Client: My target is an SH3 domain-containing protein from Thermomonosporaceae, and the binder is a nanobody. What site does it address?

Target sequence: MKTLYKAAIAVMAGVMGTGTVAVPAAFADAGPAGVPVAVPAVNAYAKGLVTSHHRLAIRARPTTHSRVLGHLHPGQIVDIKCWARGQSVHGDRTWYRLGISTPEWVAGRYIRIIKGRVHHC

Starting nanobody: QWQLVESGGGLVQAGGSLRLSCTASGFTVSDVDVGWYRQTAGNEREWVAFILEGGGTRYADSVKGRFTISRDNAKNTVYLQMNSLKPEDTAVYYCAAHDHSDAPPEYYWGQGTPVTVSS

The predicted pose of the binder on its target:
């Protein structure tokens, strides 16, 4: 799976001669883990869609070995504060911190960003 | 290299229908989540629909019941069937593939296809 993401790297190195000339540079760089935003809502949390088939555990740390604090449900939309690298879950090492006061984490494998950008914690 | 090319945009009257296509190269569309987003001038991109690698679909509330996302694996193509179009659906439509094989996930975008819905 890792080999399939190299288009972002190859596009940056081999922009010449592709049909992507009309793509703005901001979209070619897209930024980590997010949908590009053009608005001044810099402090707003991103929105993540829960894509799991079953309830999704909320964890105390970015690992499945940490205490379960609760669950999110399939199709739920939640605020995402930031991302960090953690335990790989089905090949995805991204973990998202929820946009609440206490540090609570969900495996990024089951979250898709539908609004905003997510910065590194 | 991953590429996505949207097509099928154009001018259509309100109440009409349009089918957008997103053809992928460099990867197999059934191996990743593929989504449609739309953007009007001066605004952030708005999520419209996803088709997940397992085949499940999700829709934004504003398009439920009118839009249908689907996938043709033989053609390596994702479609957005847009029915009962409204002037508010006027936007540039982008498809995106979400590669989550490492952190942070890589997002790959097409060039966009403009849709204009006239009243």
């Amino acid at each position: 799976m890792k080999t399939l993401y190299k288009a972002a790297i190859a596009v940056m190195a081999g922009v010449m001669g592709t049909g992507t000339v009309a793509v703005p540079a901001a979209f070619a760089d897209a930024g980590p883990a997010g949908v590009p935003v053009a608005v001044p809502a810099v402090n707003a949390y991103a929105k993540g869609l829960v894509t799991s088939h079953h309830r999704l555990a909320i964890r105390a740390r970015p690992t499945t070995h940490s205490r379960v604090l609760g669950h999110l449900h399939p199709g739920q939309i939640v605020d995402i504060k930031c991302w960090a690298r953690g335990q790989s879950v089905h090949g995805d090492r991204t973990w998202y911190r929820l946009g609440i006061s206490t540090p609570e984490w969900v495996a990024g494998r089951y979250i898709r960003i539908i609004k905003g950008r997510v910065h590194h914690c | 290299q991953w590429q996505l090319v949207e097509s099928g945009g154009g001018l259509v009257q309100a109440g009409g229908s349009l089918r957008l296509s997103c053809t992928a190269s460099g990867f197999t569309v059934s191996d990743v989540d593929v989504g449609w987003y739309r953007q009007t001038a001066g605004n952030e991109r708005e999520w419209v629909a996803f088709i997940l690698e397992g085949g499940g679909t999700r829709y934004a509330d504003s398009v439920k019941g009118r839009f249908t996302i689907s996938r043709d694996n033989a053609k390596n193509t994702v479609y957005l069937q847009m029915n009962s179009l409204k002037p508010e659906d006027t936007a540039v439509y982008y498809c995106a593939a979400h590669d989550h094989s490492d952190a942070p996930p890589e997002y790959y975008w097409g060039q966009g296809t403009p849709v204009t819905v006239s009243s």

Consultant: A patch of strands and loops combining the target's hydrophobic Leu49, Trp83 and Ile114 with its positively charged Arg109 and Arg112. All structures and binding effects here are computed from modelled interfaces, not measured. Numbering is sequential along each chain, with no antibody scheme.

Client: What does Ser101Phe/Tyr108Thr in CDR3 do?

Consultant: It is predicted to impair binding. Ser101 only grazes the target's Gly91, and Tyr108 its Tyr5. The variant has no reliable pose, and such light contacts don't explain the loss.

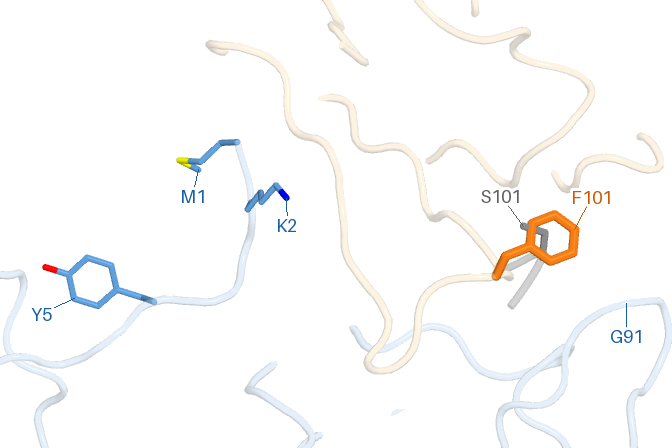
Ser101Phe near target Tyr5 and Gly91, with the old side chain gray, the new one orange and target residues blue. These views use one predicted model apiece and draw its polar contacts as dashes; the text follows the consensus of the predictions, so the two can differ.

Client: And His100Asn/Tyr108Val, in the same loop?

Consultant: Reduced affinity is expected, so the start remains the baseline. His100 lies against the target's Arg109 and hydrogen-bonds to its Arg112. The smaller asparagine may not reach both, though this design's placement is uncertain.

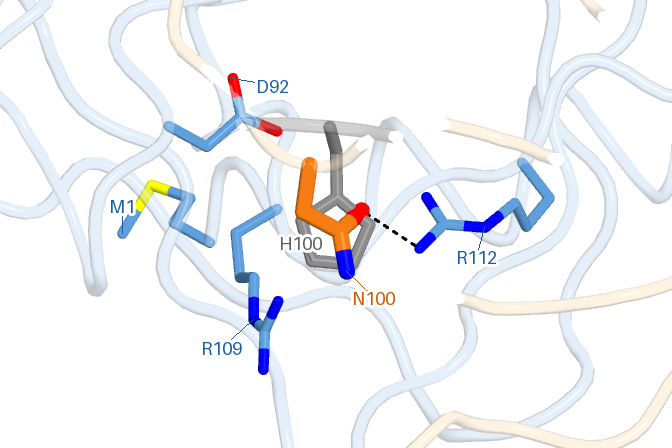
His100Asn beside target Asp92, Arg109 and Arg112.

Client: What about Gly54Asp/His98Tyr, in CDR2 and CDR3?

Consultant: This pair is predicted to improve binding greatly and becomes the baseline. Where glycine has no stable contact, Asp54 touches and hydrogen-bonds to the target's His53. Tyr98 keeps histidine's packing against target Arg112 and adds a hydrogen bond to target Asp92, plausibly through its longer reach.

The pose shifts, costing His100 its bond to target Arg112 and Asp102 its salt bridge to target Arg85. Neither edit can take the credit alone.

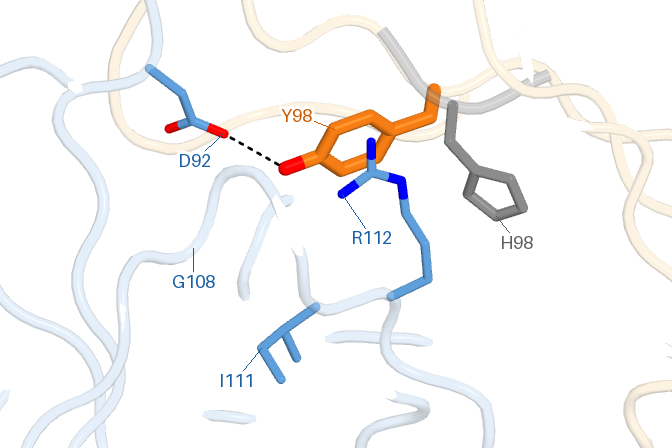
His98Tyr with target Asp92 and Arg112.

Client: From there, how does Asp54Arg/Pro105Leu fare?

Consultant: It is expected to reduce affinity sharply, and no dependable pose emerges. Arginine reverses the charge facing the target's His53, on a surface already rich in arginines. Leucine replaces a compact CDR3 ring resting on target Thr94. Either repulsion or bulk could be responsible.

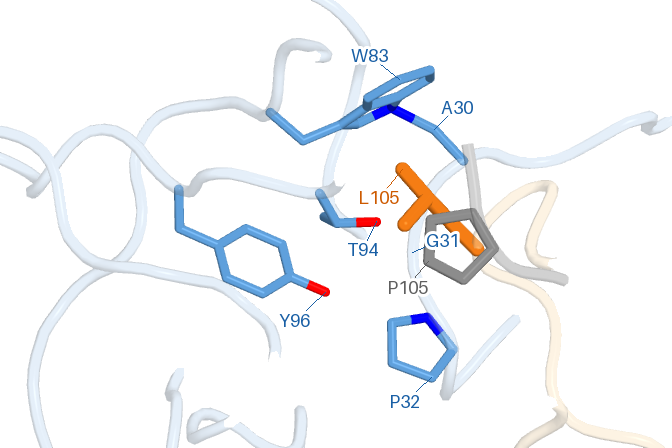
Pro105Leu among target Trp83, Thr94 and Tyr96.

Client: What happens with Tyr98Pro/Tyr107Glu in CDR3?

Consultant: Binding is predicted to be severely impaired. In the baseline, Tyr98 hydrogen-bonds to target Asp92, and Tyr107 to the backbone of target Ile113. The new contacts are uncertain, but neither replacement offers a ring tipped with a hydroxyl, and proline may distort the loop.

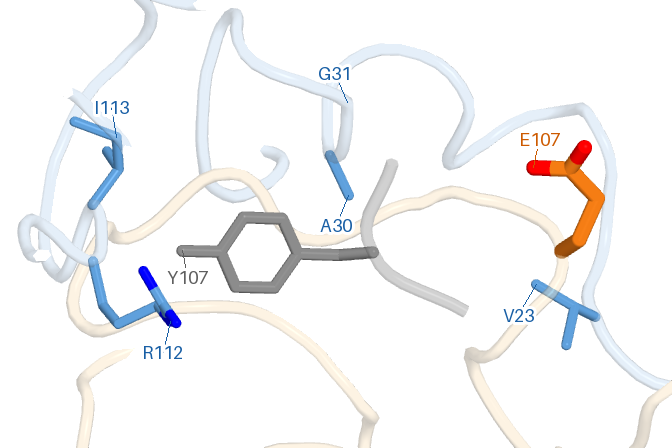
Tyr107Glu, overlaid on the earlier pose, near target Arg112 and Ile113.

Client: And Asp54Tyr/His100Glu?

Consultant: A large reduction in affinity is expected, with no trustworthy pose. The baseline's His100 rests against target Asp92, so glutamate could bring two negative charges together. Tyrosine also replaces the small acid bonded to target His53.

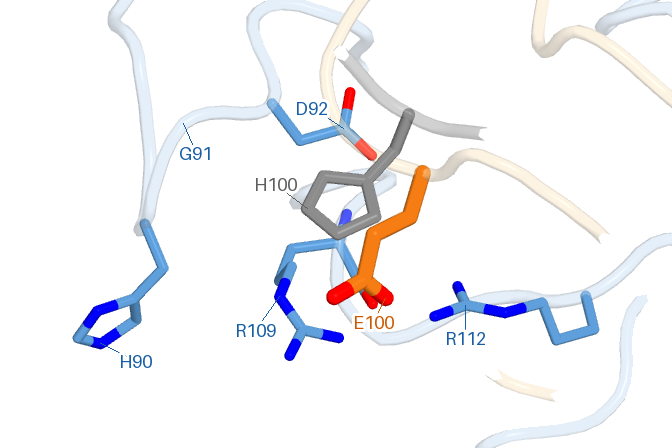
His100Glu, overlaid on the earlier pose, near target Asp92 and Arg109.

Client: How about Asp33Asn/Tyr98Trp, in CDR1 and CDR3?

Consultant: These edits are predicted to impair binding heavily. Asp33 forms a salt bridge with the target's Arg112, which neutral asparagine cannot do. Tryptophan stays aromatic but is bulkier and lacks tyrosine's hydroxyl for target Asp92. The variant can't be placed reliably, so disruption around that arginine is an inference.

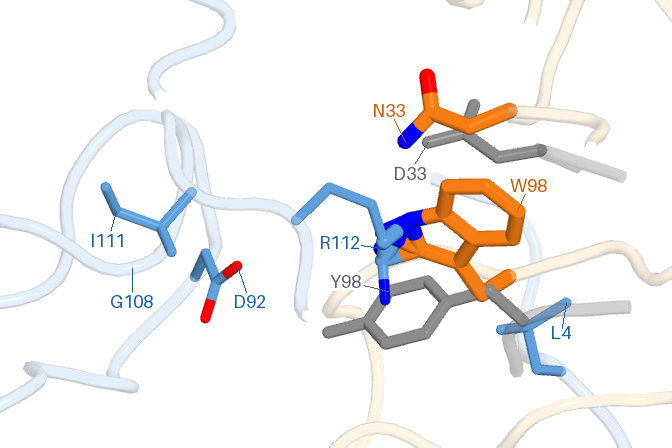
Asp33Asn/Tyr98Trp around target Asp92 and Arg112.

Client: What does Phe50Leu/Glu106Asp do?

Consultant: It is expected to reduce affinity greatly, leaving the pose unresolved. Phe50 in CDR2 spans the target's Leu49 and Arg112, while Glu106 in CDR3 touches its Gly31. An aromatic face suits both a hydrocarbon and an arginine's flat charged group, so leucine may be an incomplete substitute. The shorter acid could contribute too.

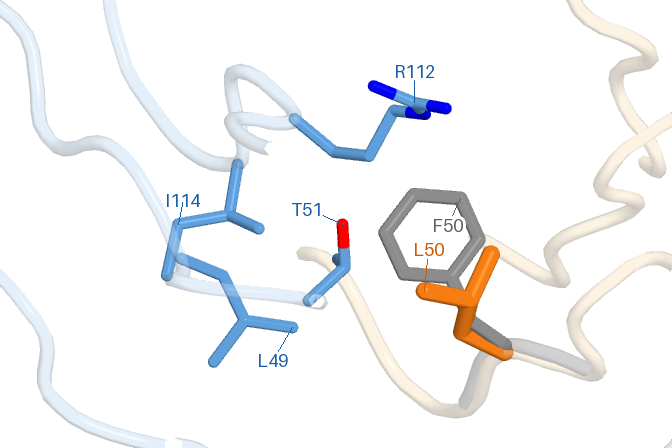
Phe50Leu, overlaid on the earlier pose, near target Leu49 and Arg112.

Client: And Glu53Gly/His100Tyr?

Consultant: The prediction is strongly impaired binding. Glycine removes the CDR2 carboxylate that pairs with target Arg109, and tyrosine needs more room than histidine beside target Asp92. Both are plausible costs, though there is no credible pose to check them against.

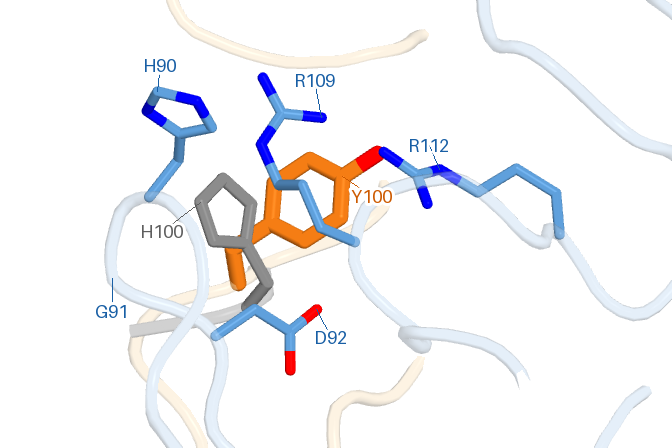
His100Tyr, overlaid on the earlier pose, near target Asp92 and Arg109.

Client: What about the CDR3 neighbours, Ala103Gln/Pro104Thr?

Consultant: That design is expected to reduce affinity. Gln103 keeps the backbone hydrogen bond to target Arg85 but loses alanine's packing there and on target Arg93. Thr104 finds no lasting partner, whereas proline lies against the target's Pro32 and Trp83.

The binder shifts, gaining contacts with target Gly91 while Phe50 leaves target Leu49 and Pro105 leaves target Thr94. The lost packing seems to outweigh the gains.

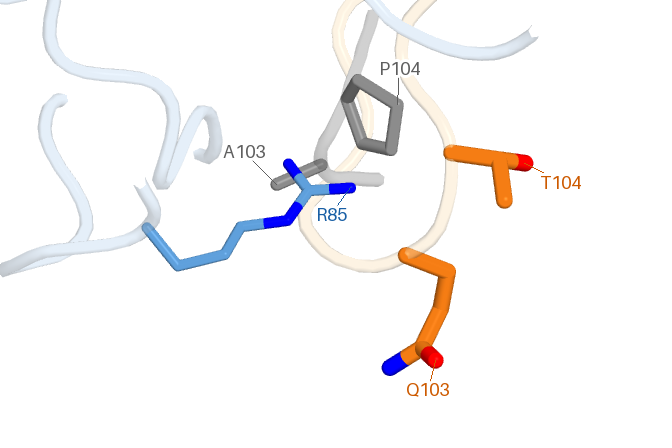
Ala103Gln/Pro104Thr near target Arg85, with the old binder overlaid on the new pose.

Client: How does Tyr98His/Ala103Pro compare?

Consultant: It is expected to enhance affinity, and both edits join Asp54 in the baseline. Pro103 gives up the backbone hydrogen bond but packs more widely, against the target's Trp83, Arg85, Arg93 and Thr94. Its ring may also steady the loop.

The restored His98 still touches target Arg112 but lacks the bond to Asp92, so that bond appears dispensable here. In the adjusted pose, His100 hydrogen-bonds to target Arg109 and Arg112, while framework contacts with target Val35 and Val37 disappear.

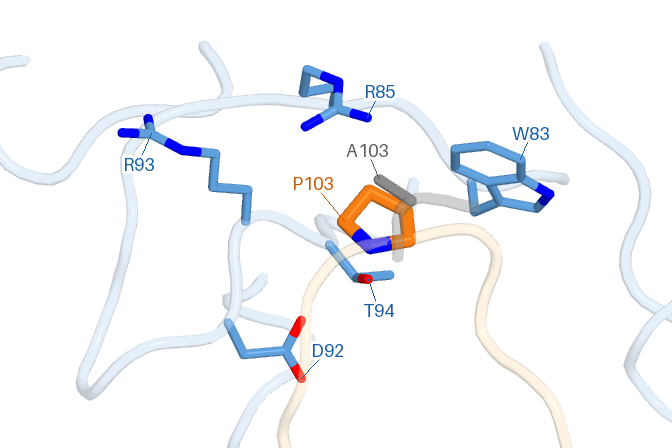
Ala103Pro among target Trp83, Arg85, Arg93 and Thr94.

Client: On that baseline, what does His100Leu/Asp102Thr do?

Consultant: It is predicted to impair binding. Leu100 touches target Arg112, but its side chain cannot make histidine's hydrogen bonds. Thr102 merely brushes target Thr94, where aspartate bonds to the backbone of target Arg93. Lost polar contacts may explain this, although Pro105 also slips off target Trp83 as the pose moves.

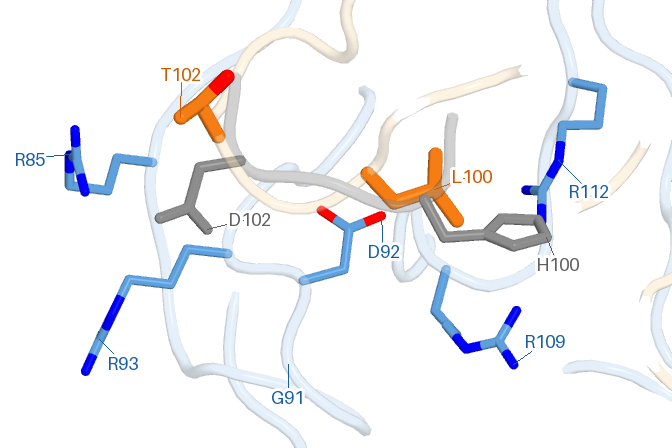
His100Leu/Asp102Thr with target Arg93, Arg109 and Arg112.

Client: And Leu52Asp/Tyr107Thr?

Consultant: Expected affinity is much reduced, and the pose is unsettled. Leu52 in CDR2 covers the target's Thr51, where burying a charge could be costly. Threonine is probably too short to replace Tyr107, which touches target Ala26 and Phe27 and bonds to the Ile113 backbone.

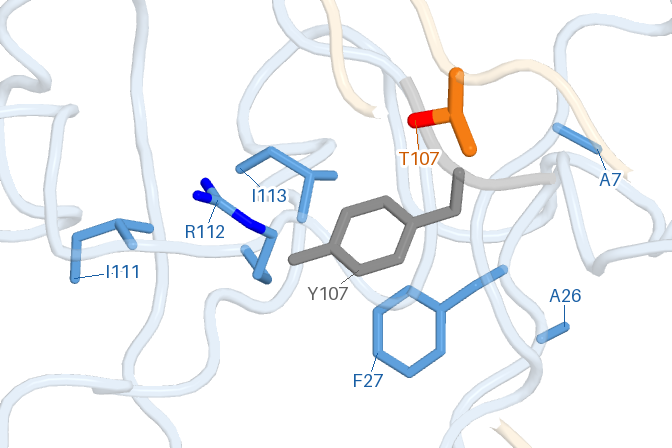
Tyr107Thr near target Ala26, Phe27 and Ile113.

Client: What about His98Glu/His100Leu?

Consultant: This is predicted to impair binding severely, with no convincing placement. His98 lies against target Arg112, and His100 bonds to both that residue and target Arg109. An acid near arginine might seem attractive, but it apparently doesn't make up for losing both polar rings.

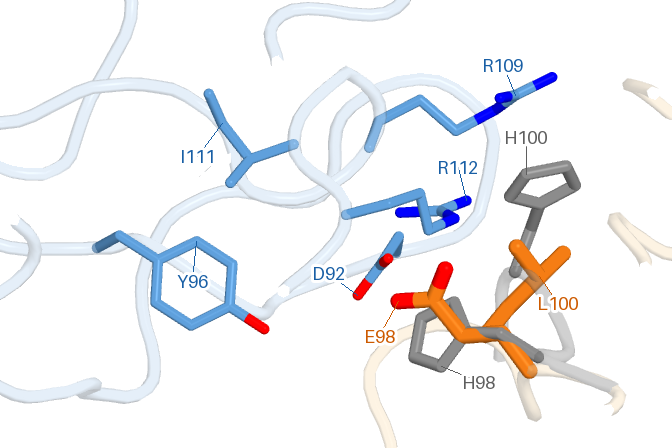
His98Glu/His100Leu, overlaid on the earlier pose, near target Asp92, Arg109 and Arg112.

Client: How does Pro104Trp/Glu106Gln fare?

Consultant: It is expected to reduce affinity steeply. Pro104 sits against the target's Trp83, while Glu106 has no persistent contact in this baseline. That points toward tryptophan crowding or reshaping the loop, but the edits aren't separated and the new geometry is uncertain.

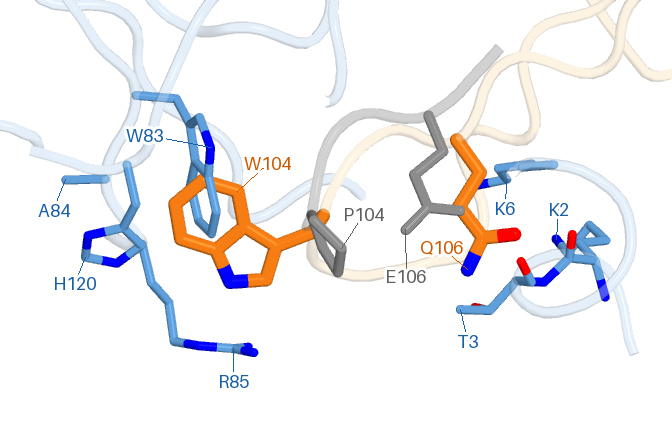
Pro104Trp/Glu106Gln, overlaid on the earlier pose, near target Trp83 and Arg85.

Client: And His100Leu/Pro105Phe?

Consultant: Greatly impaired binding is predicted, without a reliable pose. Leucine again removes hydrogen bonding to the target's arginines. Pro105 nestles among target Trp83, Thr94 and Tyr96, and because this loss exceeds that of His100Leu/Asp102Thr, phenylalanine may be too large there.

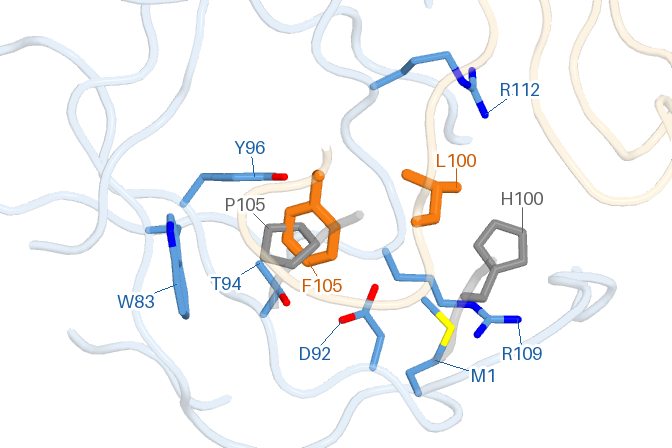
His100Leu/Pro105Phe with target Trp83, Tyr96, Arg109 and Arg112.

Client: What does Asp102Gly/Pro105Gly do?

Consultant: It is predicted to improve binding and becomes the baseline. Gly102 gives up aspartate's contacts with target Arg93, while Gly105 trades proline's packing for a backbone hydrogen bond to target Tyr96. Glycine's small size and flexibility may let the backbone approach, which would fit the poor results with leucine and phenylalanine at 105.

As the binder resettles, its Arg58 gains contacts with target Pro74 and the Val50 backbone. In exchange, Phe50 loses its packing on target Leu49, Asp54 its packing on target His53, and His100 its bond to target Arg112.

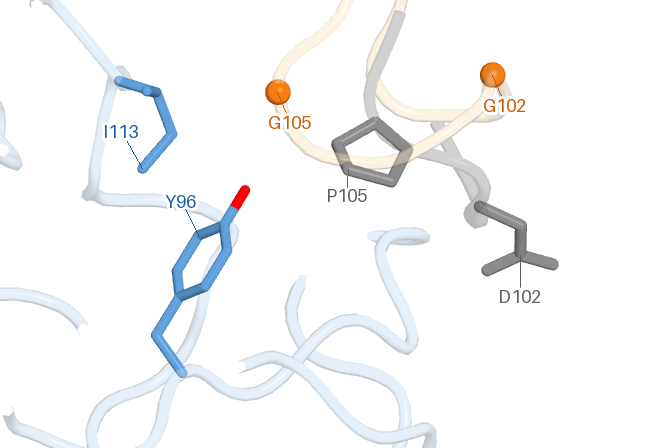
Asp102Gly/Pro105Gly with target Tyr96 and Ile113, the old binder overlaid on the new pose.

Client: Which design ranks highest overall?

Consultant: That one. It differs from the start by Gly54Asp/Asp102Gly/Ala103Pro/Pro105Gly, which together are expected to enhance affinity greatly, and its interface is modelled with confidence.

Its sequence: QWQLVESGGGLVQAGGSLRLSCTASGFTVSDVDVGWYRQTAGNEREWVAFILEDGGTRYADSVKGRFTISRDNAKNTVYLQMNSLKPEDTAVYYCAAHDHSGPPGEYYWGQGTPVTVSS

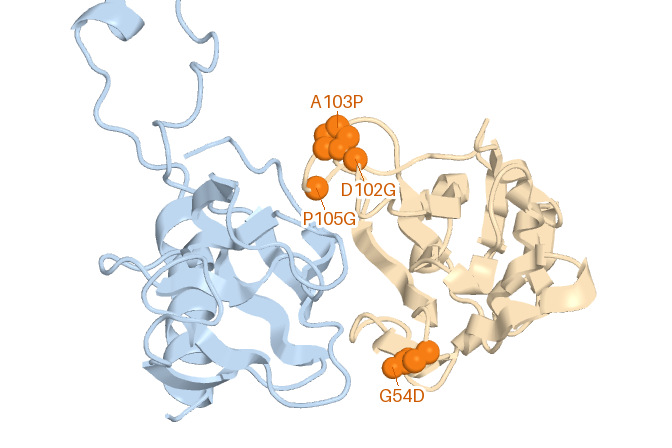
The whole final complex, with the target pale blue, the binder pale orange and side chains that differ from the start as orange spheres.

Client: So what does this target want from a binder?

Consultant: The predictions favor acids and rings around its arginines. Binder Asp33 forms a salt bridge with target Arg112, flanked by binder Phe50 and His98. Binder Glu53 pairs with target Arg109, with His100 alongside.

They also favor hydrophobic cover, from binder Trp47 over target Leu49 and Ile114 and from Leu52 over target Thr51. Long hydrogen-bond donors reach the target's backbone: the binder's Tyr37 and Tyr107 at Ile113, and its Arg58 at Val50 and Ser52.

In CDR3, compact residues do best at 102 to 105, with Pro104 against target Trp83, Thr94 and Tyr96, and Gly105 bonding through its backbone. Asp54, Gly102 and Pro103 have no steady contacts in the final model, so any contribution may be indirect.

The predictions argue against removing the salt-bridging acids, replacing His100 or Tyr107, putting a charge at 52, or adding bulk at 104 and 105. Since the edits all come in pairs, each single-position preference remains an inference.